# Designing an antibody Fv against a DUF1902 protein

The target is a DUF1902 domain-containing protein from Actinophytocola sp.: MNVTVTRDDGLWVAVAEGLPEGVVGAMDYEHFSDLHAEFPDFLADLLDRDPGPIEWRYEIKSWRPSGNAIGRTP

The starting binder is an antibody Fv: VH: QVQLQQSGAELMKPGASVKISCKATGYTFTDHYMAWVKQRPGHGLEWIGEIDPEDGDTNYNEKFKGKATFTADTSSNTAYMQLSSLTSEDSAVYYCARGRASSTRLKYWGQGTTLTVSS VL: DIQMTQTTSSLSASLGDRVTISCRASQDIRKVANWYQQKPDGTVKLLIYYTDRLQSGVPSRFSGSGSGTDYSLTISNLEQEDIATYFCQQTYQYPFTFGGGTKLEIK

Backbone model:
């Protein structure tokens, strides 16, 4: 299952793809560690099943790296 | 800080059309969906639908297809809802609202626009 | 469409009371339920999301619970400022839908 992670208005945002028609799988978190720890459980609840392997994609728009912050796990 | 400022109250006759505006400040307008919500006196809230200002993509509640039309003007950071063929059932307070991230959790609300449709 | 039903349209309670407002979905919404407060002046505020997550800045006397089709909002130690109408909402599937609202009055 593909999950796109972005940074928006001081929040970490996760959006899942491949959900059933009309089902919406988006959540946001103050801390990245909370996103990574809790979003899989949110998907499991949403689907009423194990979401299986998650393919994490990290997109940080309009940000230029001055270190290693280009959508990698912190 | 995020603010949504709606246009003022409207008094309209049956059969007319009206356009309600929602000016957004305090964030990047194209990064978030804008939702529209109806509240009639003595009734609850009704989700009308939403628009993505980036590309104009819309999701309408089927009940409001043909009644409501959403547009967004990225040069003025303003979302619009047009209501057509007005009847007394369109008399309501209308809100625009933005989610904290996605439109699934509406954190930011406009002040509401009262529409009165009378003969 | 998923119907959200708040069978209690109005409640009267005393300051300091604990009140529970109920909401029932017409099908399982997988805990994807929100609660909103609308003050008498029309101001709308998000209180609770995902059944039991408290929106930042909302007093801890507000709490939510539920699963499947049955959801509730609890207000403990009722205060004068809690005079409002409370709406549940599901955002599990389009179209998103609200309950009819429960008006809370202090007697």
């Amino acid at each position: 299952m593909n999950v796109t992670v972005t940074r928006d208005d001081g929040l970490w945002v996760a959006v899942a793809e491949g959900l059933p028609e009309g089902v919406v799988g988006a959540m946001d978190y103050e801390h990245f560690s909370d996103l990574h720890a809790e979003f899989p459980d949110f998907l499991a609840d949403l689907l009423d099943r194990d979401p299986g392997p998650i393919e994490w994609r990290y997109e940080i728009k309009s940000w230029r790296p001055s270190g290693n912050a280009i959508g990698r796990t912190p | 800080q995020v603010q949504l400022q709606q246009s003022g109250a409207e008094l309209m006759k049956p059969g007319a059309s009206v356009k309600i505006s929602c000016k957004a400040t305090g964030y990047t307008f194209t990064d978030h969906y804008m939702a529209w919500v109806k509240q009639r006196p003595g009734h609850g809230l009704e989700w009308i639908g939403e628009i993505d200002p980036e590309d104009g993509d819309t999701n309408y509640n089927e009940k409001f297809k043909g009644k409501a039309t959403f547009t967004a003007d990225t040069s003025s950071n303003t979302a619009y809802m047009q209501l057509s063929s007005l009847t007394s059932e369109d008399s309501a307070v209308y809100y625009c609202a933005r989610g904290r991230a996605s439109s699934t959790r509406l954190k930011y609300w406009g002040q509401g626009t009262t529409l009165t449709v009378s003969s | 469409d998923i119907q959200m039903t708040q069978t209690t349209s109005s409640l009267s309670a005393s300051l300091g009371d604990r009140v529970t407002i109920s909401c029932r979905a017409s099908q399982d919404i997988r805990k994807v339920a929100n609660w909103y407060q609308q003050k008498p002046d029309g101001t709308v505020k998000l209180l609770i999301y995902y059944t039991d997550r408290l929106q930042s800045g909302v007093p801890s006397r507000f709490s939510g619970s539920g699963s499947g089709t049955d959801y509730s909002l609890t207000i403990s130690n009722l205060e004068q400022e809690d005079i409002a109408t409370y709406f549940c909402q599901q955002t599990y599937q389009y179209p998103f839908t609200f309950g009819g609202g429960t008006k809370l009055e202090i007697k």

The site on the target combines hydrophobic residues (loop V23 and V24, strand M27, helical F42 and L46) with acidic ones (D8, D9, D28, E38, D45 and D48). The VL loops initially cover most of the hydrophobic patch, while CDR-H3 reaches toward D9 and the strand around D28.

Binder residues carry a VH or VL label and are numbered sequentially along each chain, and unlabelled residues belong to the target. All structures and outcomes here are model predictions, so experiments might tell a different story. Each trial is compared with the working design, the best one so far.

1. Does VL Y94H favour binding or disfavour it? This CDR-L3 tyrosine rests against G22 and V24 and makes a backbone hydrogen bond with G22. The mutation is predicted to disfavour binding, and the tyrosine stays. The variant cannot be placed reliably on the target, but a smaller, more polar ring plausibly covers V24 less well.

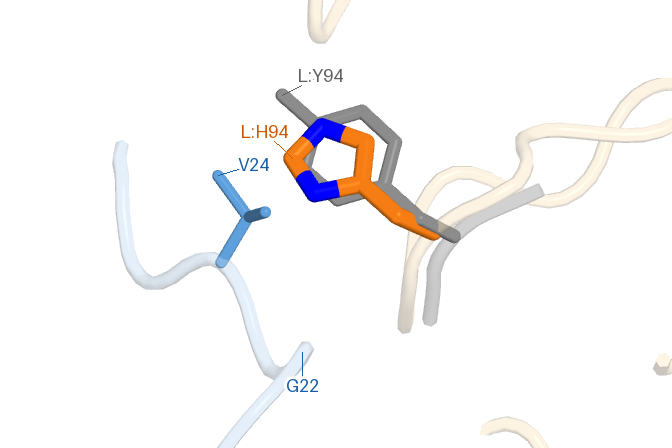
VL Y94H beside G22 and V24, with the old side chain in gray, the new one in orange and target residues in blue. These views use one predicted model apiece and draw its polar contacts as dashes; some don't hold up in repeat predictions, and the text doesn't count them.

2. What does VH R100I do for binding? In CDR-H3, the arginine lies against D28 and forms a salt bridge with it. The prediction is that it helps, and it enters the working design. Isoleucine touches both D28 and L11. Elsewhere, VL R53 gives up its salt bridge with E38 and meets M27, and VL Y50 loses its hydrogen bond to D45. The new hydrophobic contact may outweigh these exposed polar interactions.

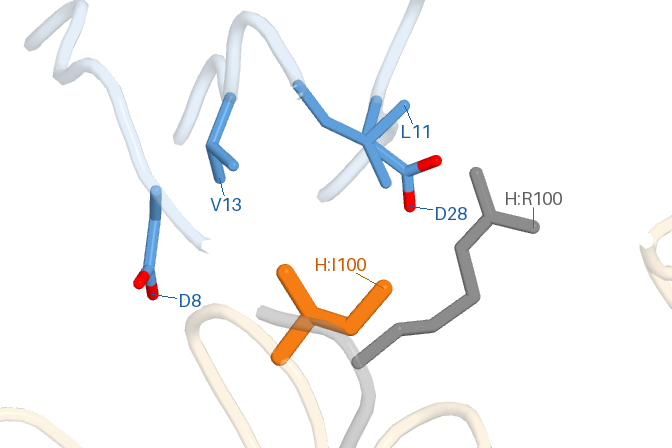
VH R100I with D8, L11, V13 and D28, the old binder overlaid on the new pose.

3. True or false: would VL Y92F outperform the working design? This CDR-L3 tyrosine sits on V23 and L46, its backbone hydrogen-bonded to that of V24. False: the two are predicted to tie, so the tyrosine remains. Phenylalanine keeps those contacts, although VL R30 loses a hydrogen bond to the D45 backbone. The hydroxyl appears dispensable.

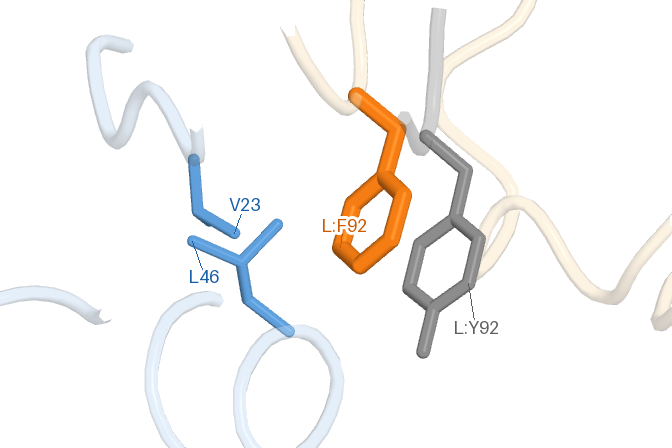
VL Y92F next to V23 and L46.

4. How does VL R53F compare with the working design? The CDR-L2 arginine currently leans on M27. The variant is expected to underperform by a wide margin and is dropped. No dependable pose emerges. Phenylalanine might seem a natural partner for methionine, but D28 and E38 are also close, and they probably prefer a flexible, positive side chain.

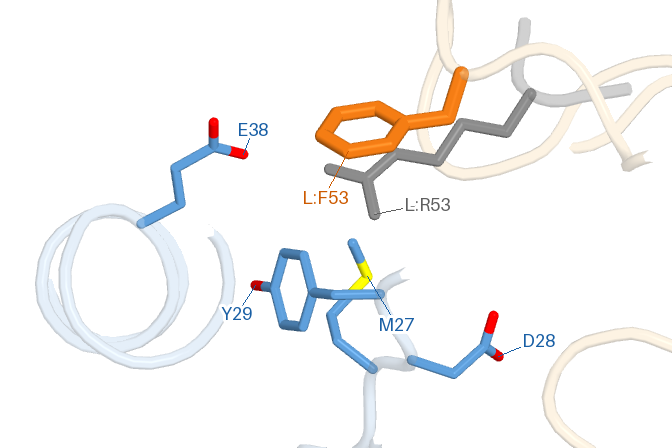
VL R53F among M27, D28, Y29 and E38.

5. Is VL F96D an upgrade? This CDR-L3 phenylalanine presses against V24. No, it is a predicted downgrade and is not kept. Aspartate forms a salt bridge with R72 and the pose shifts, bringing VL Y94 onto R72 and VH A101 onto D8. But VL position 96, VL Y94 and VH T104 all lose their contact with V24. The new charge pair seems a poor exchange for covering that valine.

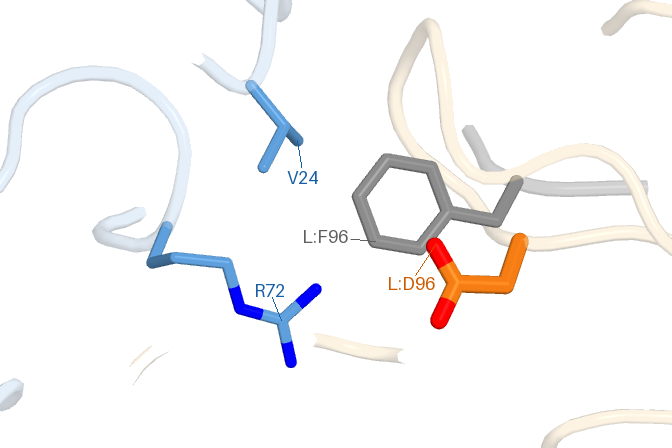
VL F96D with V24 and R72.

6. Is VL Y92R a neutral change? It replaces the ring on V23 and L46, at the position whose backbone bonds to V24. No, it is computed to be highly detrimental, and the working design stands. The binding mode becomes uncertain. Since tyrosine and phenylalanine both serve here, the likely problem is a charge where a hydrophobic ring fitted.

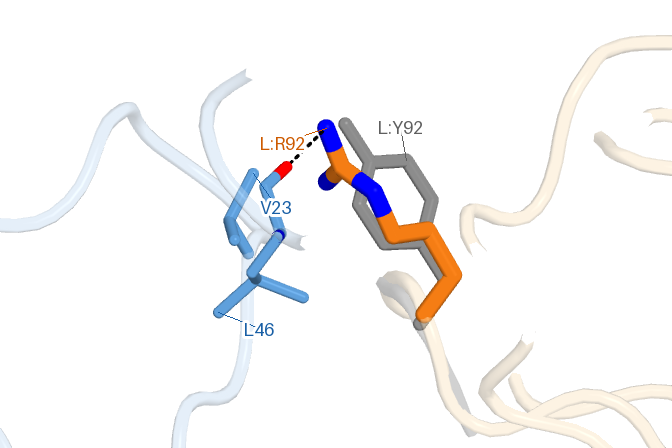
VL Y92R next to V23 and L46.

7. Does VL R30K favour binding or disfavour it? The CDR-L1 arginine touches L46 and D48, forms a salt bridge with D48 and hydrogen-bonds to the D45 backbone. Lysine is predicted to favour binding and is carried forward. It keeps the salt bridge and lies along D45 and L46, without the hydrogen bond, while VL R53 regains its salt bridge with E38. The slimmer side chain may fit the end of this helix better.

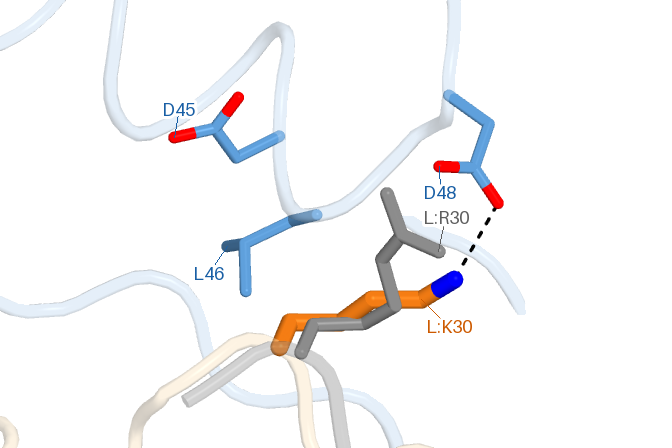
VL R30K beside D45, L46 and D48.

8. Does VH E54N help or hurt? This CDR-H2 glutamate only grazes R64. Neither, according to the prediction, so it is not adopted. Asparagine makes no lasting contact with the target, and the glutamate was probably too peripheral for its charge to matter.

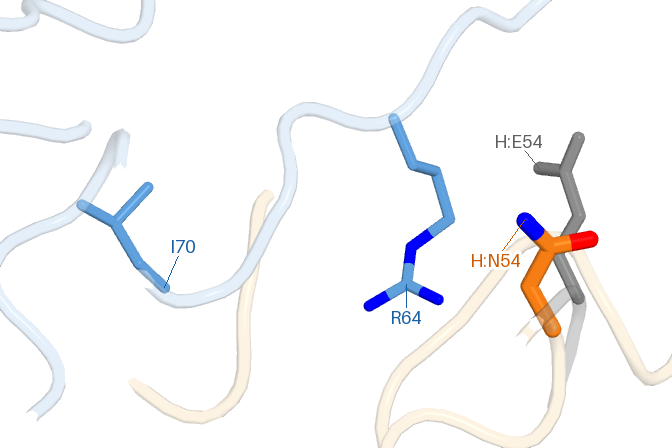
VH E54N with R64 and I70.

9. Would VH D31E beat the working design? The CDR-H1 aspartate has only glancing contact with D8, K61, S62 and R64. No, the modelled result is a tie, and aspartate stays. Glutamate just brushes S62 and R64, so the same charge on a longer arm appears to add little.

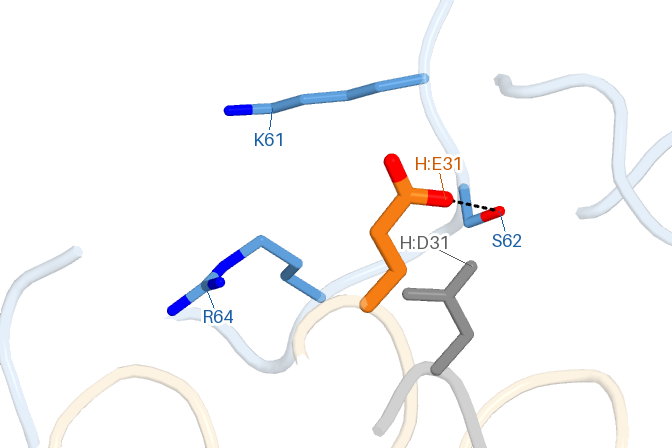
VH D31E near K61, S62 and R64.

10. How does VL D52S + VL Y92F fare? VL D52, in CDR-L2, has no persistent target contact, while VL Y92 still covers V23 and L46 and bonds to the V24 backbone. The pair is expected to outperform the working design, and both mutations are kept. Serine stays clear of the target and phenylalanine preserves the tyrosine's contacts, while VH I100 leaves L11 and VL K30 leaves D45. These contacts do not explain the gain. Removing a negative charge near an acidic target could help, and VL Y92F alone was neutral on an earlier design, but VL D52S is untested alone.

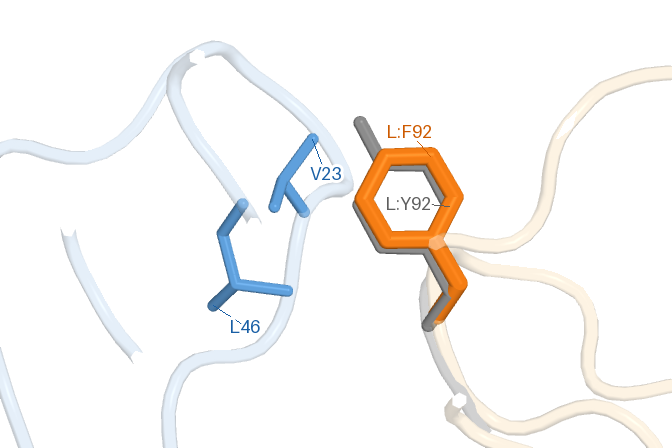
VL Y92F, one of the two mutations, with V23 and L46.

11. Is VH A101G + VL Q93K an upgrade? The CDR-H3 alanine skims V13, V15 and A26, and the CDR-L3 glutamine rests on V23. Yes, it is a predicted upgrade, and both join the working design. The pose shifts: glycine makes a backbone hydrogen bond to D9, and lysine touches G22 as well as V23. VH S102 settles on A26 and M27 and adds a backbone hydrogen bond to D28, while VH H32 loses its bond to D8 and VH T104 leaves V24. Glycine may let the loop reseat, and lysine may suit the acidic surface, but their contributions cannot be separated.

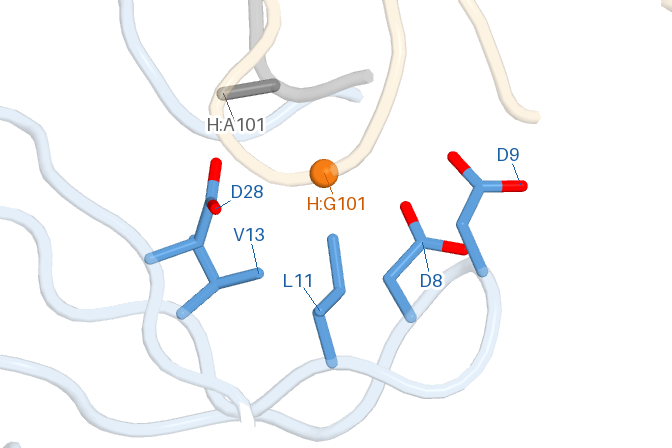
VH A101G with D8, D9, L11, V13 and D28, the old binder overlaid on the new pose.

12. Is VH S103T + VL V32N neutral for binding? The CDR-H3 serine has no regular target contact, and the CDR-L1 valine lightly touches F42 and L46. No, the pair is predicted to be detrimental and is set aside. The pose moves, yet threonine still makes no steady contact and asparagine only grazes the same residues. A polar amide beside hydrophobic side chains or a stiffer CDR-H3 could be responsible, but the contacts do not settle it.

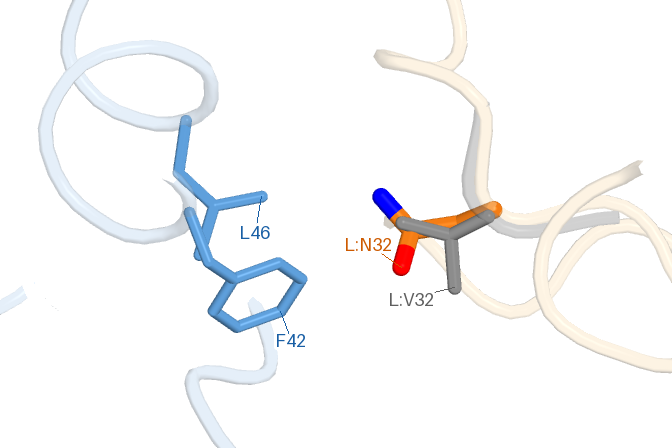
VL V32N beside F42 and L46.

13. Does VL K30R + VL F92L favour binding or disfavour it? The lysine lies on D45 and L46 and pairs with D48, while the phenylalanine spans V23 and L46 and bonds to the V24 backbone. The pair strongly disfavours predicted binding and is discarded. Arginine keeps L46 and the salt bridge but trades contact with D45 for contact with D48. Leucine keeps the backbone bond and L46 but misses V23. Reversing trial 7 probably costs something, and leucine may be too small to replace the ring.

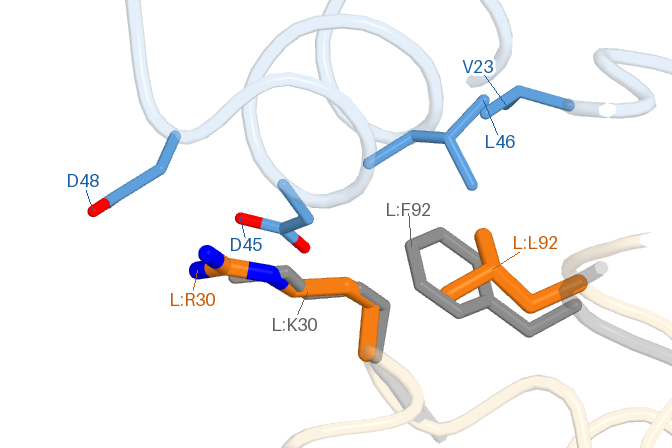
VL K30R + VL F92L with V23, D45, L46 and D48.

14. What does VH I100K + VH G101A do to binding? The isoleucine now rests on D9, and the glycine's backbone hydrogen-bonds to the same residue. The pair is computed to be much worse, so neither is retained. Lysine forms salt bridges with D8 and D9 and touches V13, and alanine meets V15. The pose shifts, restoring the VH H32 bond to D8 and the VH T104 contact with V24, but VH S102 loses its hold on A26, M27 and D28. That loss probably outweighs the salt bridges, though either mutation could cause it.

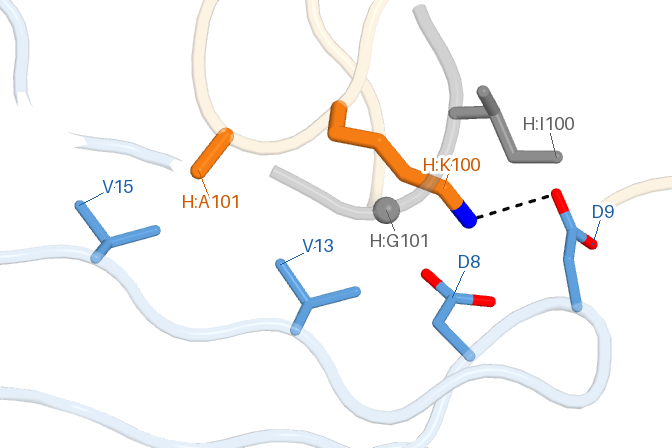
VH I100K + VH G101A with D8, D9, V13 and V15, the old binder overlaid on the new pose.

15. Would VL A33L outperform the working design? This CDR-L1 alanine makes no sustained contact with the target. No, the two are predicted to tie, and alanine stays. Leucine does not reach the target either, which probably explains the result, and a new contact between VH Y33 and R64 brings no evident benefit.

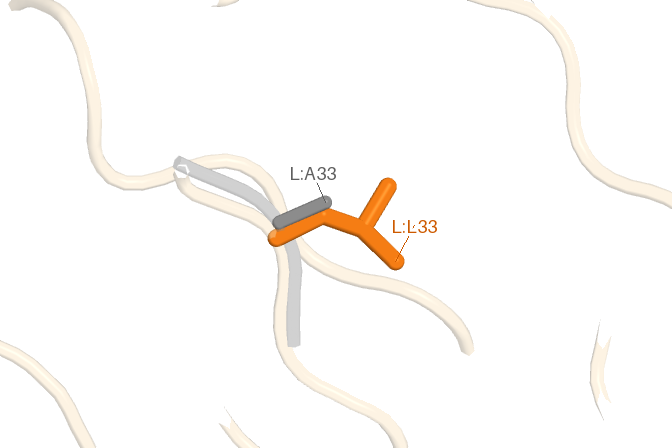
VL A33L, with no target residue close enough to be drawn.

The best design overall comes from trial 11 and carries VH R100I + VH A101G + VL R30K + VL D52S + VL Y92F + VL Q93K. It is predicted to bind far better than the start, with a confidently modelled interface.

Its sequence is: VH: QVQLQQSGAELMKPGASVKISCKATGYTFTDHYMAWVKQRPGHGLEWIGEIDPEDGDTNYNEKFKGKATFTADTSSNTAYMQLSSLTSEDSAVYYCARGIGSSTRLKYWGQGTTLTVSS VL: DIQMTQTTSSLSASLGDRVTISCRASQDIKKVANWYQQKPDGTVKLLIYYTSRLQSGVPSRFSGSGSGTDYSLTISNLEQEDIATYFCQQTFKYPFTFGGGTKLEIK

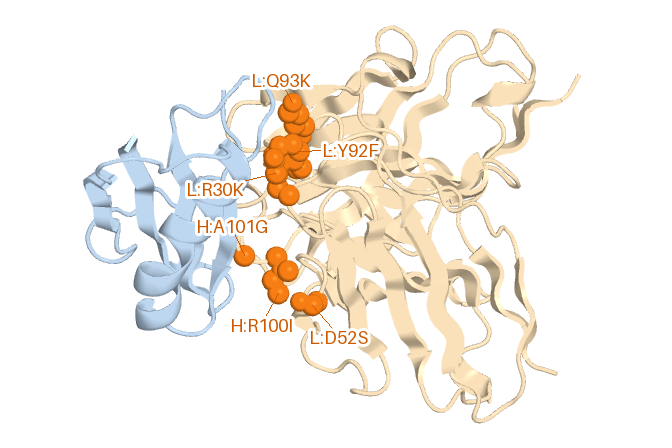
The final complex, with the target in pale blue, the binder in pale orange and side chains that differ from the start as orange spheres.

So what does this target want? The predictions favour aromatic cover for its hydrophobic patch: phenylalanine or tyrosine at VL 92 over V23 and L46, and VL Y94 and VL F96 on V24, with backbone bonds from VL 92 and VL 94 anchoring the loop. VL Y50, never varied, covers M27 and F42.

Around that patch they favour well-placed positive charges, with lysine at VL 30 for D48 and arginine at VL 53 for E38. The final model also pairs VH R98 with D9, VH R105 with D28 and VH E50 with R72, though none of these is tested. In CDR-H3, the preferred arrangement is isoleucine at VH 100 followed by glycine, with VH S102 lying along A26 to D28.

The predictions argue against putting charged or more polar residues in place of the CDR-L3 aromatics, swapping VL R53 for phenylalanine, or gaining a salt bridge at the expense of close packing. The mutations tried at VH 31, VH 54 and VL 33, which have little or no target contact, make no clear difference.